# Reshaping a minibinder against a B30.2/SPRY domain

The starting design was a 64-residue helical minibinder, set against a B30.2/SPRY domain-containing protein from birds (Neognathae).

Target sequence: MDIDLSQLDVTLDPATAGPEVILSEDLKEATWGRPRCQWPEAPGRFDTDPCMLGSEGFTSGRHYWEVEASGRFWAVGVARESVQRKGRILFKPNTEIWGLQKYDELCVALTAPSNTSVPLLNGEIGVYLDYEVGQVSFYAVSSRQRIFTFPVASFSGERVFPYFCVLLSTIKLSPKG

Starting binder: MSKKEIEKVVKELGKDFEKLVKENGKLNFQIIKSIWFKMEEEGYDPDEYFKVFKKLYVKKYLLQ

Predicted structure:
């Protein structure tokens, strides 16, 4: 892992938060809550899955942030701005979302045509985006081990955001380092 | 509840699960959420029943 990169100070965008998402006051934590959380309807809000985006998106450069994910089911990664917000989200590899998902003791990368098994992640996960070359990579922060790197991604000039999903789980963004 | 009784319930839920995965084209969190809530609605302890459900169904479809 390249430790010379400045860690991005990621905050969660409440305007995108889906149902059953409880956000902390400082927008650094998301926890899955009771069904039918009463978020107001908004064009960019996920209406079905308990997902949300980071507040800042990118069209250039290299970016790195760390997230602690705990609980049963979660997703972390990056998503195109055009990611589907309404209705059932179909994970189309190399088109919308580049992420890792945990299903209890099972972890996968969202690859095509089928998901790829990755080591079970415990603790903090480093997410690395190099928009210039289309690289999305994931690291186990404690061991500095690279967990997975997606095949070269095409963002088609579109803005790309940090992406998170919680289900019976909590994610916590690391303080600015 | 005996393991046999739990498996019987889980297999009935598995029919609904497989239909949802087929209709969606891929497993996602919405499908897991619906099965979890259905267990709660029908009075089954999800911690107990989902453990068996996961072994029989979730792993099979996660990597397809």
């Amino acid at each position: 892992m390249d430790i010379d990169l400045s860690q991005l100070d990621v905050t969660l965008d409440p305007a995108t938060a889906g149902p059953e998402v409880i956000l902390s006051e400082d927008l650094k934590e998301a926890t899955w809550g009771r069904p039918r959380c009463q978020w107001p309807e908004a064009p960019g809000r996920f209406d079905t899955d308990p997902c949300m985006l980071g507040s800042e998106g990118f069209t250039s450069g290299r970016h790195y942030w760390e997230v602690e994910a705990s609980g049963r089911f979660w997703a972390v990664g990056v998503a195109r701005e055009s990611v589907q917000r309404k209705g059932r989200i179909l994970f189309k590899p190399n088109t919308e979302i580049w992420g890792l998902q945990k299903y209890d003791e099972l972890c996968v990368a969202l690859t095509a045509p089928s998901n790829t098994s990755v080591p079970l992640l415990n603790g903090e996960i480093g997410v690395y985006l190099d928009y210039e070359v289309g690289q999305v990579s994931f690291y186990a922060v404690s061991s500095r081990q690279r967990i997975f790197t997606f095949p070269v991604a095409s963002f088609s000039g579109e803005r790309v955001f940090p992406y998170f999903c919680v289900l019976l789980s909590t994610i916590k963004l690391s303080p600015k380092g | 509840m005996s393991k046999k009784e739990i498996e019987k319930v889980v297999k009935e839920l598995g029919k609904d699960f497989e239909k949802l995965v087929k209709e969606n084209g891929k497993l996602n969190f919405q499908i897991i959420k619906s099965i979890w809530f259905k267990m709660e609605e029908e009075g089954y302890d999800p911690d107990e029943y989902f453990k068996v459900f996961k072994k029989l169904y979730v792993k099979k479809y996660l990597l397809q």

The binder's second helix lay across the target's strands, with Phe29 and Ile32 against a patch formed by target Phe73, Tyr103 and Leu167. Farther along, binder Lys33 paired with target Glu20, and binder Phe37 met target Trp32. The third helix added salt bridges and hydrophobic contacts, while the loop before the second helix reached target Asn115 through Lys26.

All structures and binding effects here were computed, not measured. Each mutant was made from, and compared with, the best design so far, called the baseline.

## I32V, W36Y and F37E

Together, I32V, W36Y and F37E were predicted to be very harmful. In the binder's second helix, Ile32 had rested on target Phe73, Tyr103 and Leu167, Trp36 on Arg72 and Leu168, and Phe37 on Trp32. The mutant had no reliable pose. Shrinking two side chains and charging a third probably removed too much hydrophobic surface.

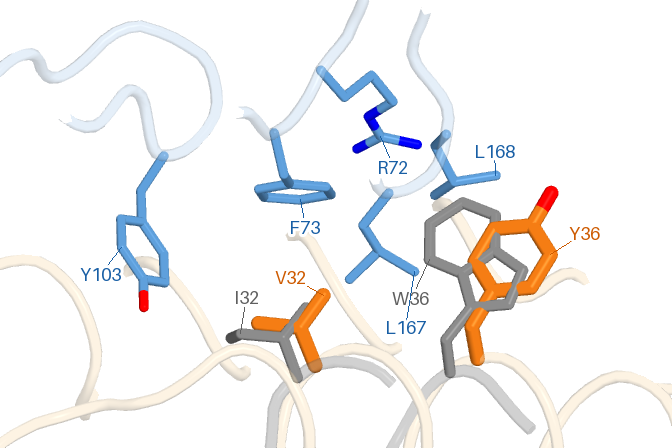
I32V and W36Y near target Arg72, Phe73, Tyr103 and Leu167, with old side chains gray, new ones orange and target residues blue. Throughout, dashed lines are the polar contacts of just the one model drawn; the text counts only contacts that most of the models share.

## L27A, F37Y and F50R

The mutant with L27A, F37Y and F50R ranked far lower, and could not be placed with confidence. Binder Leu27, Phe37 and Phe50 had touched the target's aromatic Tyr103, Trp32 and Phe73, respectively. A shorter side chain, an added hydroxyl or a new charge could each have disturbed these nonpolar pairings.

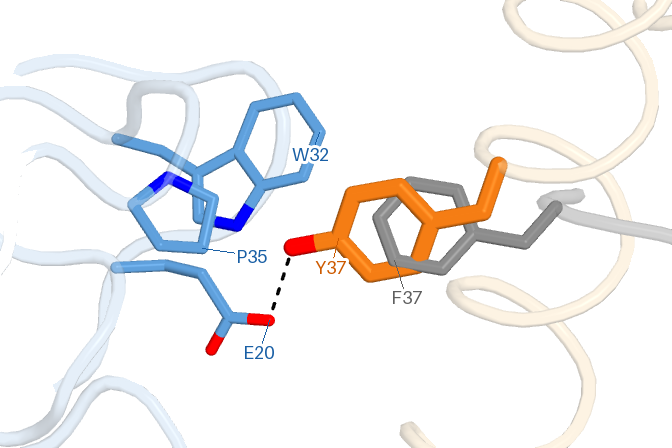
F37Y beside target Glu20, Trp32 and Pro35.

## D47E

D47E, in the third helix, was predicted to be helpful and became the baseline. Glutamate kept the salt bridge that aspartate had made with target Arg72. Elsewhere, binder Lys26 gained contact with target Phe91, Phe29 with Ala75, and Val58 with Tyr103. The longer side chain may have let the binder settle differently while holding the charge pair.

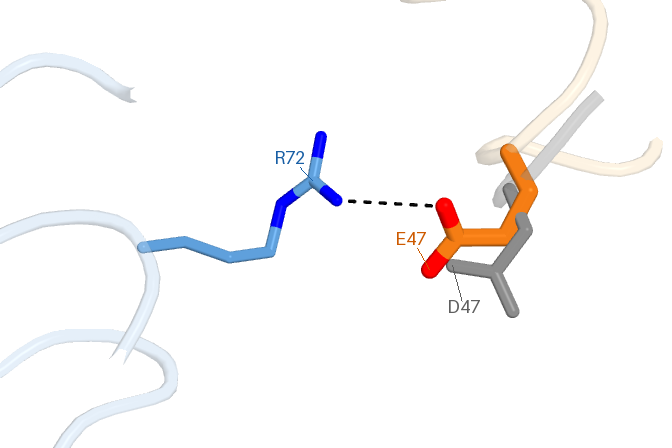
D47E with target Arg72.

## K26N

The loop replacement K26N ranked far lower. The lysine had lain against target Phe91 and hydrogen-bonded to Asn115 and the Thr111 backbone, whereas asparagine only grazed that region. Binder Phe29, Lys33 and Trp36 also lost contacts. In this setting, the shorter side chain seemed unable to take over lysine's grip.

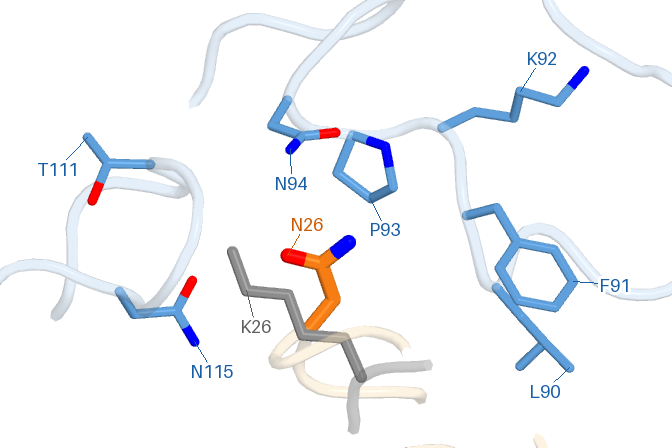
K26N among target Leu90, Phe91, Lys92, Thr111 and Asn115.

## K26L, L63T and Q64L

Combining K26L, L63T and Q64L was predicted to be harmful. Binder Leu26 turned to target Tyr103 and bonded to Asn115 through its backbone, giving up Phe91 and Thr111. At the binder's tail, Thr63 lost leucine's contact with target Ser117, and position 64 stayed peripheral. The third helix also lost packing against target Glu105 and Leu106, so the cost could have arisen in several places.

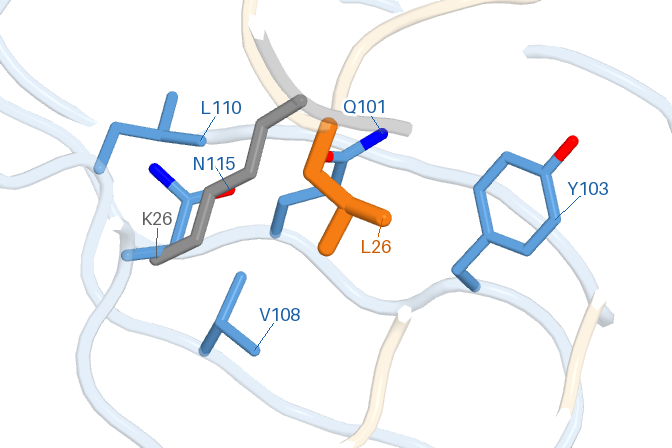
K26L near target Gln101, Tyr103 and Asn115, with the old binder laid onto the new pose.

## N24D and K26N

With N24D and K26N, the design ranked lower. Position 24, in the first helix, went from skimming the target to forming a salt bridge with its Arg88. Binder Asn26 touched target Phe91 but lacked lysine's hydrogen bonds. The drop was smaller than with K26N alone, suggesting that the acid partly compensated.

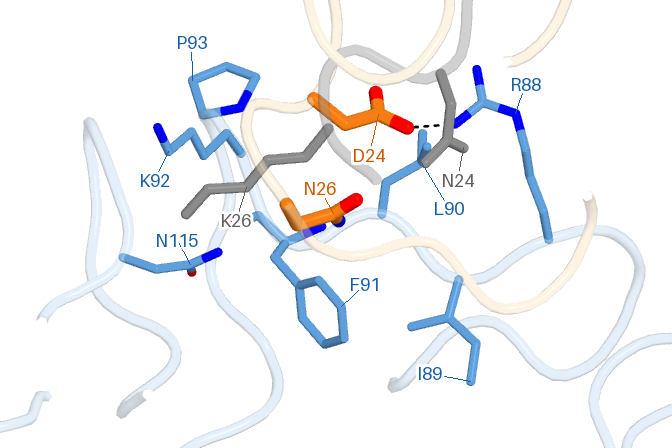
K26N and N24D near target Arg88, Leu90, Phe91 and Asn115.

## L56E

L56E was predicted to be harmful. Neither leucine nor glutamate at this third-helix position made lasting contact with the target, so the contacts did not explain the result.

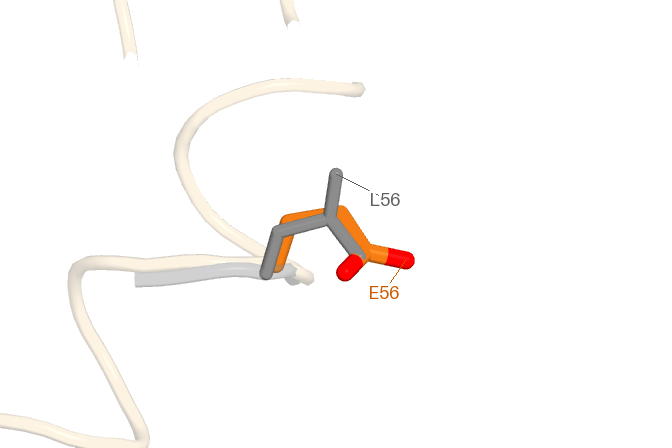
L56E, with no target residue close enough to draw.

## K26N and I32L

Pairing K26N with I32L sent the design far lower in rank. Binder Leu32 kept isoleucine's partners, target Phe73, Tyr103 and Leu167, while Asn26 retained Phe91 without the old hydrogen bonds. K26N alone had caused a large drop too, so this said little about leucine at 32.

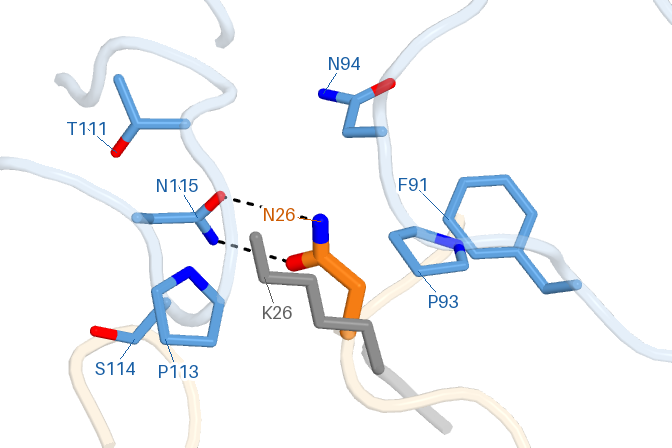
K26N near target Phe91, Thr111 and Asn115.

## K26T, K54E and L62K

The predicted effect of K26T, K54E and L62K was severely harmful, and no dependable pose emerged. Besides removing the long lysine at 26, the set reversed the charge of binder Lys54, which had paired with target Asp104 and Glu105. It also put a charge where binder Leu62 had nestled against target Tyr103, Leu106 and Val108. Repulsion and lost hydrophobic packing were both plausible causes.

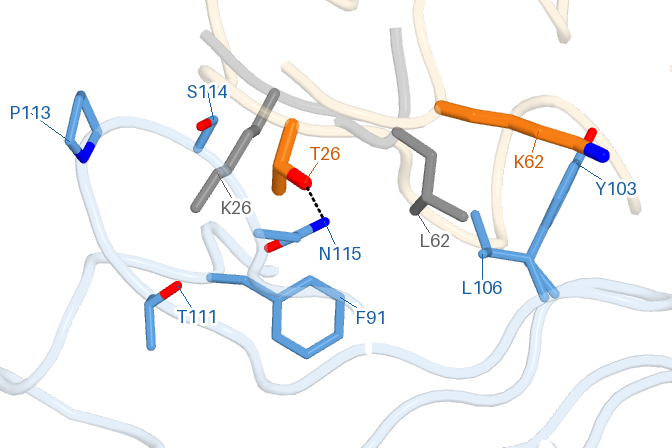
K26T and L62K near target Phe91, Tyr103, Leu106 and Asn115.

## K26N and K51A

A mutant carrying K26N and K51A ranked much lower. Binder position 51, in the third helix, stayed clear of the interface before and after. Binder Asn26 again touched target Phe91 without bonding to Thr111 or Asn115, and the outcome resembled that of K26N alone.

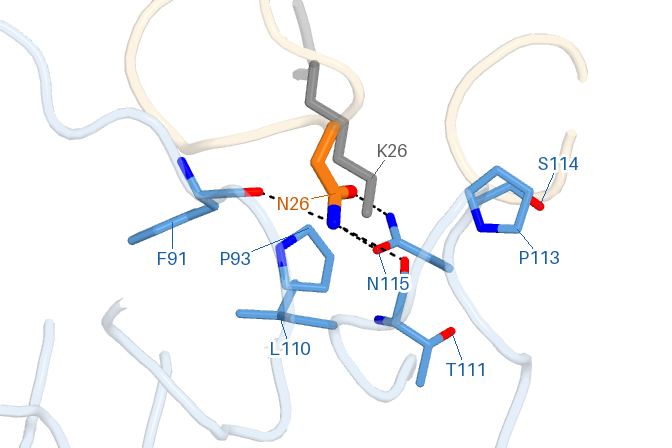
K26N beside target Phe91, Pro93, Thr111 and Asn115.

## F29E

F29E alone was predicted to be very harmful, leaving no trustworthy pose. Binder Phe29 had filled a pocket lined by target Phe73, Trp74, Ala75, Gln101, Tyr103, Cys165 and Leu167. Glutamate would offer these mostly nonpolar walls less surface, along with a charge that is costly to bury.

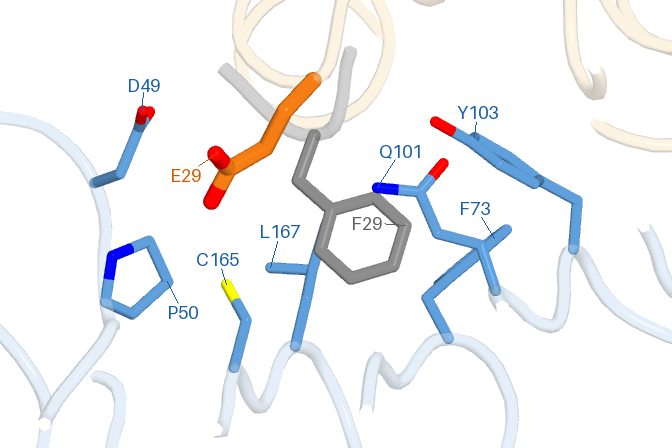
F29E near target Phe73, Tyr103, Cys165 and Leu167, with the mutant laid onto the earlier design's pose.

## F29Y and Q30S

F29Y with Q30S ranked far below the baseline. Binder Tyr29 stayed in the pocket and hydrogen-bonded to the backbones of target Trp74 and Lys102, but no longer touched Ala75 or Gln101. Binder Ser30 traded glutamine's contact with target Thr48 for Arg88 and a backbone bond to Asp49. The hydroxyl may have fitted the pocket poorly despite its bonds, though Q30S could also have been responsible.

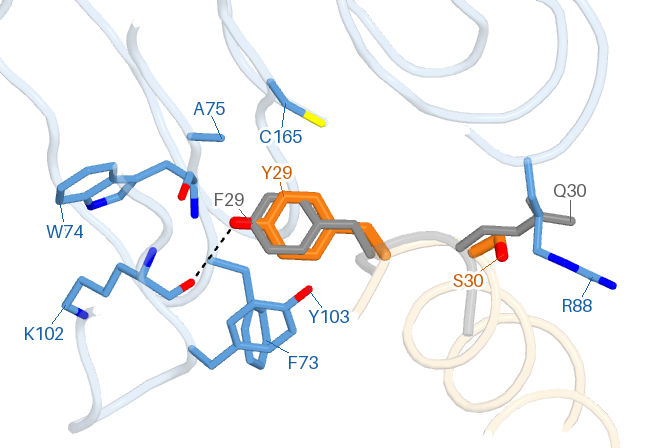
F29Y and Q30S with target Phe73, Trp74, Arg88, Lys102 and Tyr103.

## N24D, K26N and I32L

Taken together, N24D, K26N and I32L were predicted to be strongly harmful. Binder Asp24 met target Leu90 but made no salt bridge with Arg88. Binder Asn26 reached target Phe91 and Asn115, while Leu32 lost Tyr103. The drop exceeded that for N24D and K26N alone, hinting that leucine's different branching suited this patch less well than isoleucine's.

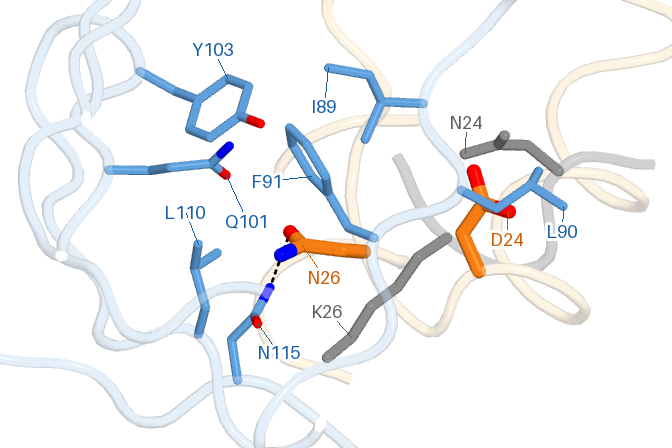
K26N and N24D near target Ile89, Leu90, Phe91 and Asn115.

## N24D and L56E

The combination of N24D and L56E ranked higher, and both were carried into the baseline. Where asparagine had only brushed the target, binder Asp24 formed a salt bridge with Arg88 and leaned on Leu90. Binder Gln30 gained a hydrogen bond to target Asp49, and Trp36 reached Phe73. Glu56 remained away from the interface and had been unfavorable alone, so the gain pointed to N24D, probably through its charge pair.

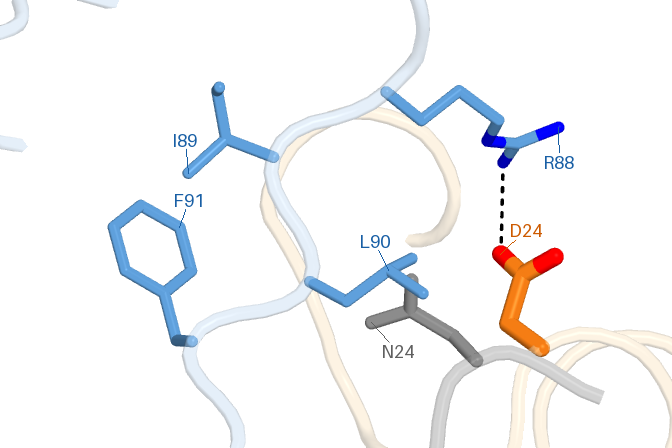
N24D with target Arg88, Ile89, Leu90 and Phe91.

## F37D

Making F37D was predicted to be very harmful. Binder Phe37 had lain against target Trp32 and Arg34, and aspartate exchanged that packing for a salt bridge with Arg34. An exposed ion pair was apparently a poor substitute for an aromatic ring against tryptophan.

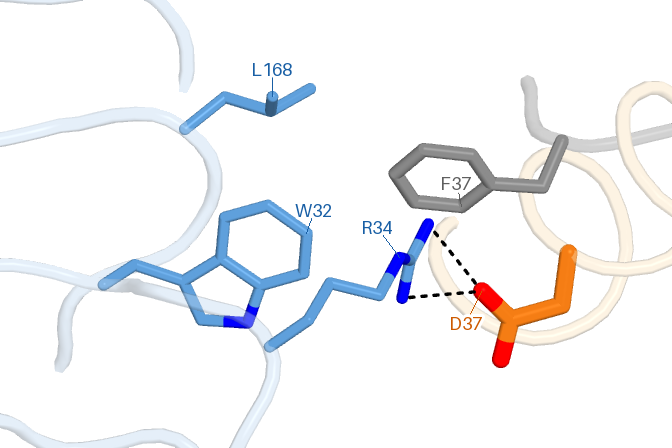
F37D with target Trp32, Arg34 and Leu168.

## K26N, E47I and E48K

K26N, E47I and E48K together ranked higher and were all kept. Binder Lys26 had been bonding to target Asn115 and the Phe91 backbone. Asparagine instead hydrogen-bonded to the backbones of Leu90 and Phe91 and touched Lys92. Binder Ile47 gave up the salt bridge with target Arg72, and position 48 had no stable target contact either way.

Every earlier mutant with K26N had ranked lower, but here its amide found backbone partners, perhaps helped by the changed background. None of these three replacements could be credited separately.

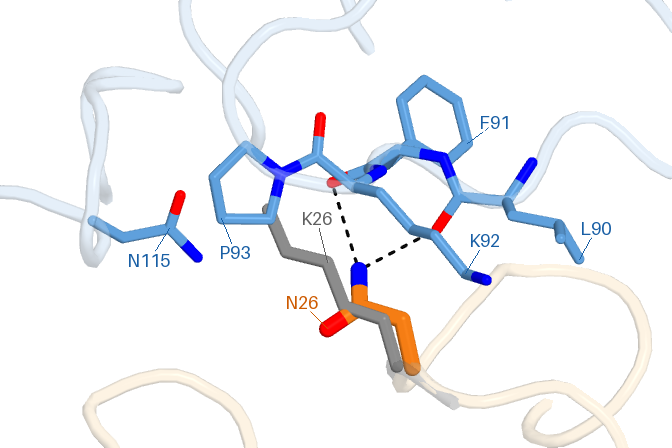
K26N with target Leu90, Phe91, Lys92 and Asn115.

## The final design

That mutant was the best overall, ranking far higher than the start with a confidently predicted interface. It differed from the starting binder by N24D, K26N, D47I (by way of glutamate), E48K and L56E.

Final binder: MSKKEIEKVVKELGKDFEKLVKEDGNLNFQIIKSIWFKMEEEGYDPIKYFKVFKKEYVKKYLLQ

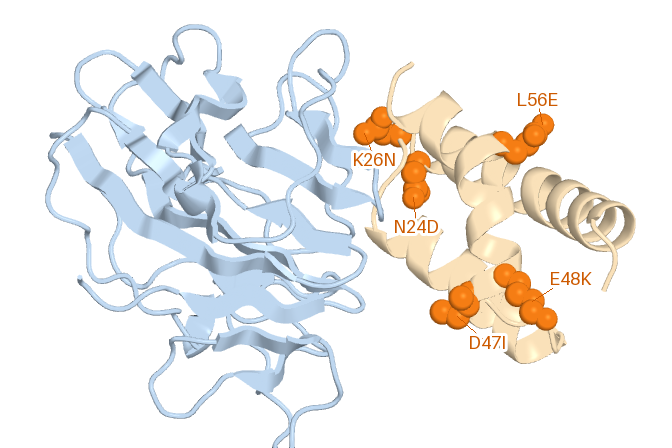
The final complex, with the target pale blue, the binder pale orange and side chains that differ from the start as orange spheres.

## What this target wants

The predictions favor a hydrophobic second helix, with phenylalanine at binder position 29 in the pocket around target Phe73, Tyr103 and Leu167, and another at 37 against target Trp32. Acids at either position were predicted to be very harmful, and tyrosine, tried only in combinations, showed no advantage. Binder Leu27, Ile32, Trp36, Phe50 and Leu62 completed the nonpolar face and look worth keeping, although none was replaced alone.

Around that core, the predictions favor an acid at binder position 24 facing target Arg88. The best design also kept Lys33 opposite target Glu20 and Lys54 opposite Asp104 and Glu105, while the salt bridge from binder position 47 was dispensable in that combination. Position 26 depended on context: lysine was preferred until asparagine, in a changed background, bonded to the backbone of target Leu90 and Phe91. Above all, the predictions argue against trading aromatic packing for charge, even when a new salt bridge forms.